# Designing a minibinder for YycF

The target is the bacterial transcriptional regulatory protein YycF.

Target sequence: MNSNDRPAGSAPQPGPEASGKRRILVVDDNADNAKTLGMLLKLTGNEPHTAFDAEEAMRLAESLRPRVVLLDIGLPRISGHEVCRWIRAQEWSEGMVLIALTGWSQEEDRQRSAEAGFDAHMVKPIQHQELTRVLNELAPIGG

Starting binder sequence: DREVERIARAFEEFEAKNGDNPMFQVFLRLFRILLSEFRRARGRPRRQREVRRLLRSLNQQFEVFKQAEREAAQ

Predicted starting complex, target first:
Amino acid sequence: MNSNDRPAGSAPQPGPEASGKRRILVVDDNADNAKTLGMLLKLTGNEPHTAFDAEEAMRLAESLRPRVVLLDIGLPRISGHEVCRWIRAQEWSEGMVLIALTGWSQEEDRQRSAEAGFDAHMVKPIQHQELTRVLNELAPIGG
Amino acid sequence: DREVERIARAFEEFEAKNGDNPMFQVFLRLFRILLSEFRRARGRPRRQREVRRLLRSLNQQFEVFKQAEREAAQ
């Protein structure tokens, strides 16, 4: 960061409300789908980041501390449910919004997602108007 | 590139008919961005292949979105 002289006096408190943008981590093992969803999120006023597997998702959730994680349940080897449980076991995840992305809208999937600690679930392919509504409800931009 | 040309033609036809509809604006903006990026990537074949894959993914998502909106309007 090349800004030693920019902050005047005490450093301003950084936060999602001050930036006006939600930091969102998108996790999908299909990299093209993760990237296009990230681009859609950027166009709608968010700060997207992507992860393409469970290990990367857990590492980035810890380092980035996103307000929202959009997490594909169908990850290979380590399911999104397991990733969600791991994140929820961390003290730094308090207040983090975890949204499950599924390929099927069966009641069993919604119940398993809730038991794992997800705040909501959405059926792929994600419709951007519905995503915006859910984000505004669960992770409102400050104001 | 035959796949990108097909996507571009379909996008242009859809935009001409539906370009003022707010429901489609985010998708239309993203198609325009990616098609422009494909043209700018001339001479960079790795980048062109990547943008082609993104265009394919977006086109697949858009087709599902359009079908869902048609069914909701019935």

The structures and binding effects described here are inferred by computation, and none has been measured.

## Helix 2 and the tip of helix 3

Q: What happens when binder Val26, on helix 2, changes to Gln?

A: The mutant ranks worse than the starting design. Val26 rests against target His128, whereas the Gln version cannot be placed reliably on the target. A compact nonpolar side chain may suit this spot better than a longer, polar one.

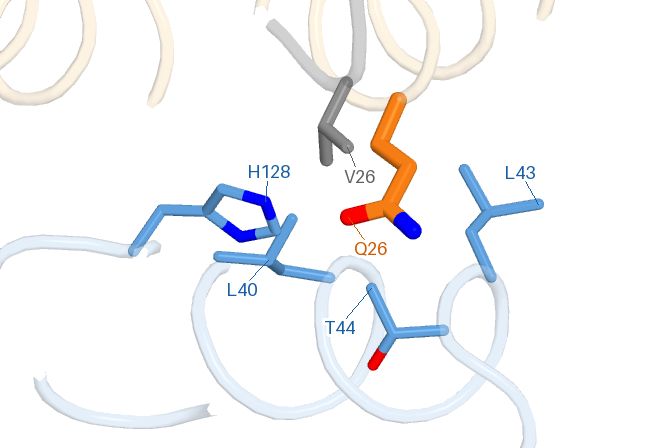
Binder Val26 to Gln near target Leu40, Leu43, Thr44 and His128, with the old side chain gray, the new one orange and target residues blue. Throughout, dashed lines are the polar contacts of just the one model drawn; the text follows the consensus of the predictions, so the two can differ.

Q: How does binder Arg29 to Tyr, further along helix 2, compare?

A: It is predicted to bind more weakly, so the starting design stays the running best. Arg29 only grazes target Leu43, yet with Tyr there is no dependable model of the complex. Such a faint contact does not explain the loss.

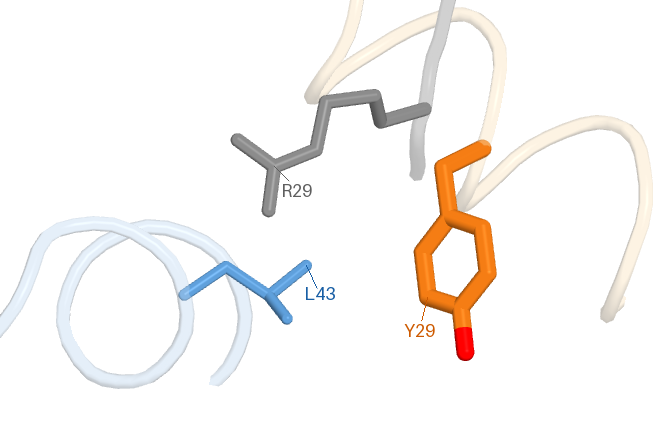
Binder Arg29 to Tyr beside target Leu43.

Q: What about binder Glu69 to Val, near the end of helix 3?

A: This change is predicted to destabilize the complex. Glu69 just reaches target Gln127, and the mutant's placement is uncertain. Val cannot hydrogen-bond through its side chain and is less suited to helices, but the contacts establish neither as the cause.

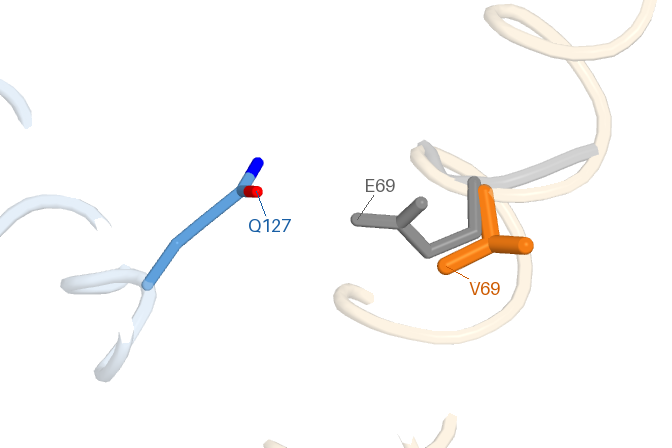
Binder Glu69 to Val near target Gln127, with the mutant laid onto the earlier design's pose.

Q: What follows from changing binder Leu30, on helix 2, to Gln?

A: The mutant ranks worse. Leu30 nestles against target Met39, Leu40 and Leu43, a hydrophobic patch, and with Gln no clear binding arrangement emerges. The amide probably fits this patch poorly and finds little there to hydrogen-bond with.

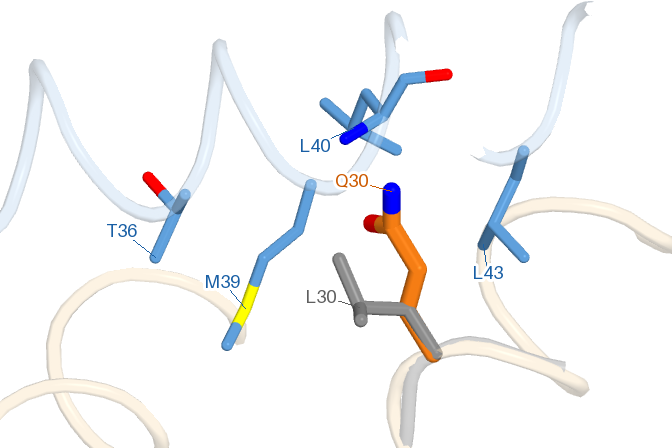
Binder Leu30 to Gln, laid onto the earlier design's pose, with target Thr36, Met39, Leu40 and Leu43.

Q: And if binder Ile33, a turn further on, changes to Arg?

A: The mutant is predicted to bind more tightly and becomes the running best. Ile33 lies against target Leu43, which Arg33 only brushes. Elsewhere, binder Val26 gains contact with target Leu40, while binder Leu34 leaves target Met39. Arg makes no new bond to the target, so the benefit may come from helix 2 settling a little differently.

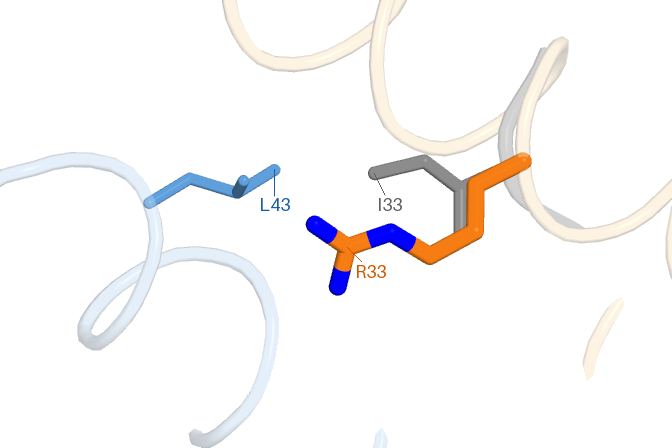
Binder Ile33 to Arg beside target Leu43.

## Facing the target helix around Thr36

Q: With Arg33 in place, what does binder Leu58 to Met do on helix 3?

A: Predicted binding is much weaker than for the running best. Leu58 sits against target Thr36, and the Met mutant has no trustworthy position on the target. Both side chains are hydrophobic, which suggests that the branched shape of Leu matters.

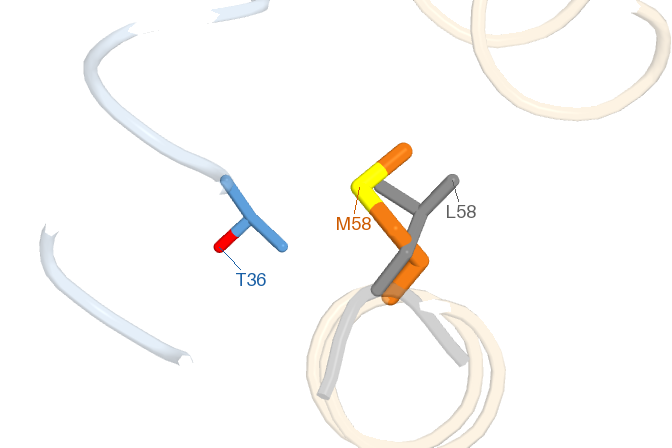
Binder Leu58 to Met beside target Thr36.

Q: How does binder Leu30 to Met fare?

A: It ranks far worse. Where Leu30 covers target Met39, Leu40 and Leu43, Met leaves the complex without a reliable model. Since polar Gln and nonpolar Met both lose ground, the patch seems to select for shape as well as hydrophobicity.

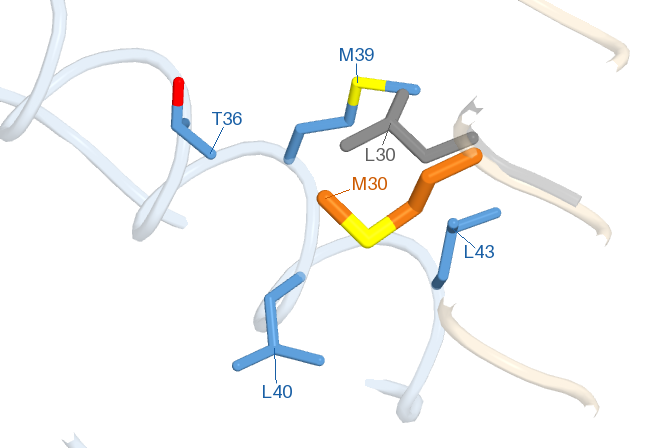
Binder Leu30 to Met with target Thr36, Met39, Leu40 and Leu43.

## Helix 3 beside the target's Pro125 loop

Q: What is the effect of binder Val64 to Gly, on helix 3?

A: The change is predicted to stabilize the complex, and it joins Arg33 in the running best. Val64 presses on target Pro125, while Gly64 hardly meets it. Target Thr36 loses contact with binder Leu58 but gains packing from binder Leu54 and a hydrogen bond from binder Gln61. Gly usually costs a helix some stability, but here removing the side chain may let helix 3 seat more favorably.

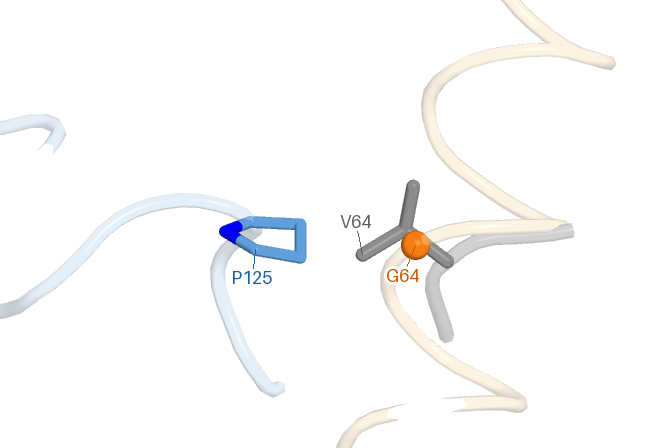
Binder Val64 to Gly beside target Pro125.

Q: What does binder Gln60 to Trp, one turn earlier, bring about?

A: This mutant ranks far better, making a new running best with Arg33, Gly64 and Trp60. Gln60 has no consistent partner on the target, whereas Trp60 lies against Asn33, Lys124 and Pro125. Its broad ring plausibly bridges the target's helix and loop, since aromatic faces pair well with proline and the hydrocarbon stem of lysine.

Binder Met23 also gains contact with target Thr44 and His128, and binder Gln61 hydrogen-bonds to the backbone of target Asn33. In exchange, binder Val26 leaves target Leu40 and His128, and binder Arg29 loses a hydrogen bond to the backbone of target Leu43.

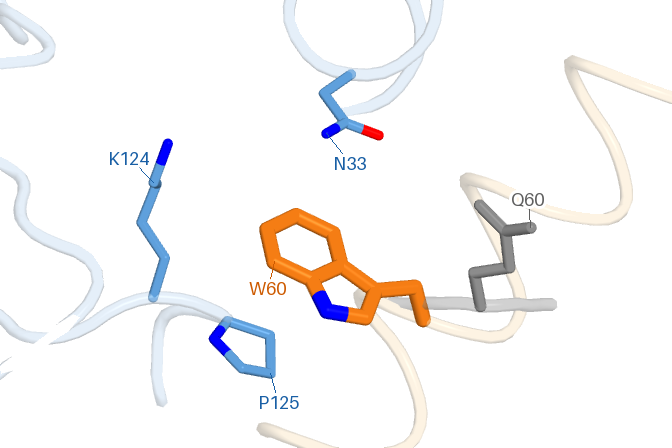
Binder Gln60 to Trp with target Asn33, Lys124 and Pro125.

Q: What if binder Trp60 then changes to Val?

A: The mutant is predicted to bind much more weakly, so Trp stays. Val60 keeps no lasting hold on target Asn33, Lys124 or Pro125. The Met23 contacts and the Gln61 hydrogen bond that arrived with Trp also disappear, although binder Leu30 picks up target Leu43. Val is hydrophobic but apparently too short to span this site.

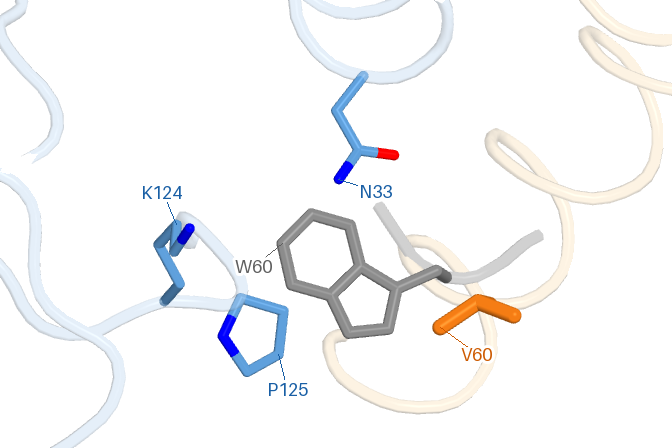
Binder Trp60 to Val with target Asn33, Lys124 and Pro125.

## Helix 2 against target Leu40

Q: Where does binder Phe27 to Asn, on helix 2, leave the design?

A: It ranks far below the running best. Phe27 contacts target Leu40 and His128, but Asn27 keeps only Leu40. Binder Met23 shifts from target Thr44 and His128 to Gln127, binder Val26 moves onto Leu40 and His128, and binder Leu58 loses Leu40. The small amide probably cannot fill the ring's place, and this reshuffling does not make up for it.

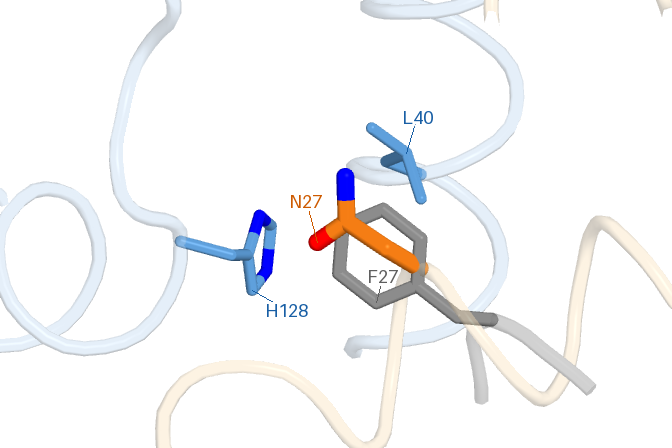
Binder Phe27 to Asn with target Leu40 and His128.

Q: What comes of binder Leu30 to Asn?

A: The change is predicted to destabilize the complex greatly. In the running best, Leu30 rests on target Met39 and Leu40, and with Asn the binder's placement becomes uncertain. Asn branches much as Leu does, but it is polar. Together with Gln and Met, it suggests that this position needs both the shape and the nonpolar surface of Leu.

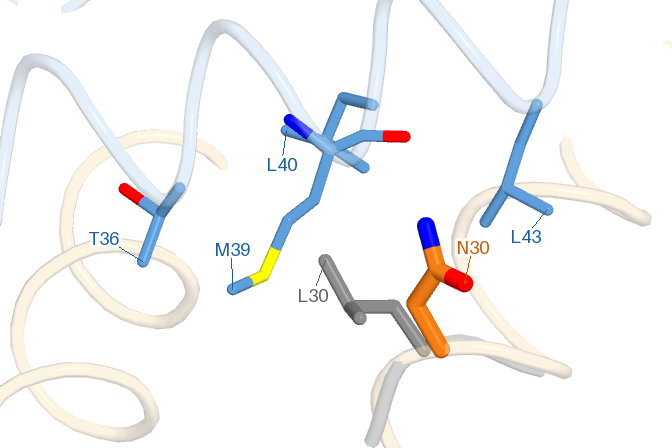
Binder Leu30 to Asn, laid onto the earlier design's pose, with target Thr36, Met39, Leu40 and Leu43.

## Helix 3 against target Asp32 and Lys35

Q: How does the design respond to binder Leu54 to Asn, on helix 3?

A: Much weaker binding is predicted. Leu54 lies across target Asp32, Lys35 and Thr36. The mutant adopts a different pose, in which Asn54 hydrogen-bonds to target Asn30 instead. Although Leu54's partners are polar or charged, their carbon atoms offer a packing surface that Leu likely uses better than an amide can.

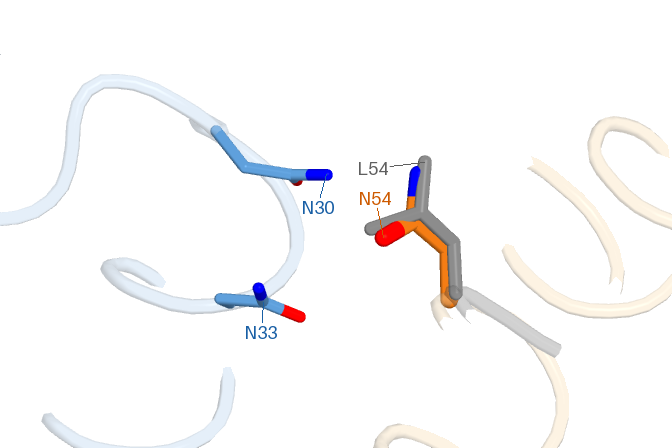
Binder Leu54 to Asn with target Asn30 and Asn33, the old binder laid onto the new pose.

Q: And binder Leu54 to Gln?

A: This mutant ranks far worse, and Leu54 stays. No dependable arrangement replaces the packing of Leu against target Asp32, Lys35 and Thr36. Gln reaches further than Asn, so the loss with both points to polarity as the likelier problem.

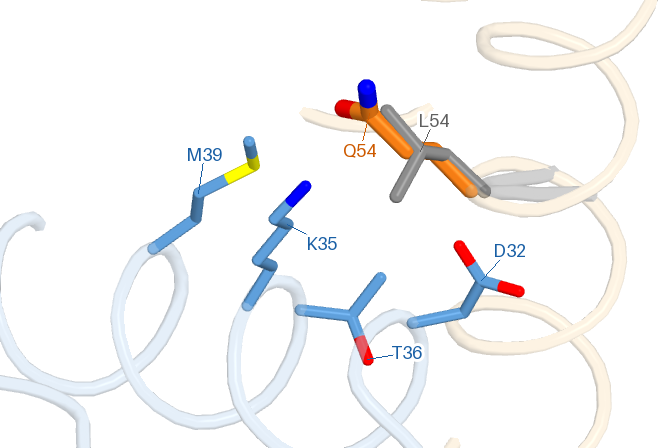
Binder Leu54 to Gln, laid onto the earlier design's pose, with target Asp32, Lys35, Thr36 and Met39.

## The flanks near target Leu43 and Asn33

Q: What results from binder Arg29 to Ile?

A: The complex is predicted to be much less stable. Ile29 packs against target Leu43, which Arg29 only skims, and binder Val26 gains target Leu40. However, binder Met23 loses target Thr44 and His128, and binder Gln61 loses Leu40. A closer local contact can thus come with losses elsewhere. As Tyr also ranks worse, this position may prefer a flexible, charged side chain to a stiffer, more hydrophobic one.

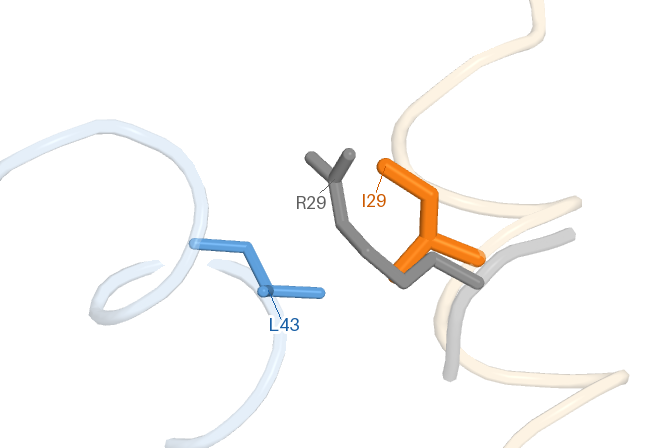
Binder Arg29 to Ile beside target Leu43.

Q: How does binder Trp60 to Arg turn out?

A: It is predicted to bind far more weakly, so the running best is unchanged. Arg60 only brushes target Asn30 and Asn33, giving up the packing of Trp on Asn33, Lys124 and Pro125. Binder Val26 gains target Leu40 and His128, and binder Leu30 gains Leu43, but binder Met23 loses Thr44 and His128, and binder Ser57 loses its packing on Thr36. With Gln, Val and Arg all well behind Trp, a broad ring appears to matter more than length or hydrophobicity alone.

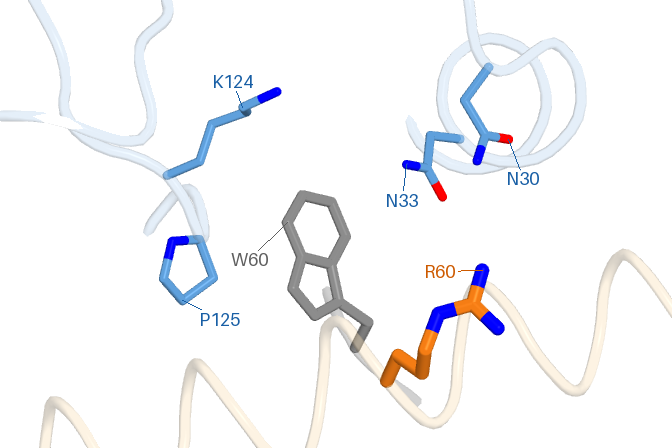
Binder Trp60 to Arg with target Asn30, Asn33, Lys124 and Pro125.

## The whole interface

The best design overall carries Ile33 to Arg, Val64 to Gly and Gln60 to Trp. It ranks far better than the starting design, and its interface is predicted with confidence.

Final binder sequence: DREVERIARAFEEFEAKNGDNPMFQVFLRLFRRLLSEFRRARGRPRRQREVRRLLRSLNWQFEGFKQAEREAAQ

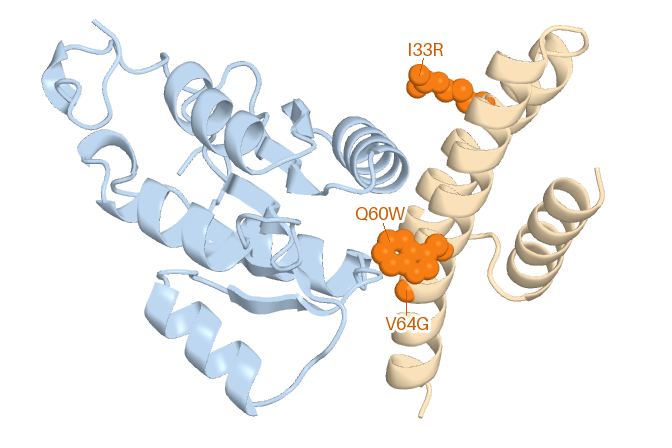
The final complex, with the target pale blue, the binder pale orange and the side chains that differ from the start as orange spheres.

## What the predictions favor against YycF

On binder helix 2, the predictions favor nonpolar side chains: Leu30 on target Met39 and Leu40, Phe27 on Leu40 and His128, and Val26 on Leu43 and Thr44. On helix 3, they favor Leu54 across target Asp32, Lys35 and Thr36, Leu58 on Leu40, and above all the large ring of Trp60 against Asn33, Lys124 and Pro125. At the margins, they prefer Arg at binder positions 29 and 33, and Gly over Val at 64.

Polar contacts complete the modelled interface. Binder Arg53 forms a salt bridge with target Asp32, binder Ser57 and Gln61 hydrogen-bond to Asn33 and Thr36, and binder Glu69 and Glu71 hydrogen-bond to Gln129 and Gln127, respectively. Of these binder residues only Glu69 is varied, so the others' roles rest on the model alone, as does the packing of binder Met23 on target Thr44 and His128.

The predictions argue against amides at binder positions 26, 27, 30 and 54, Met in place of Leu30 or Leu58, Tyr or Ile at 29, Val at 69, and a short or flexible side chain in place of Trp60.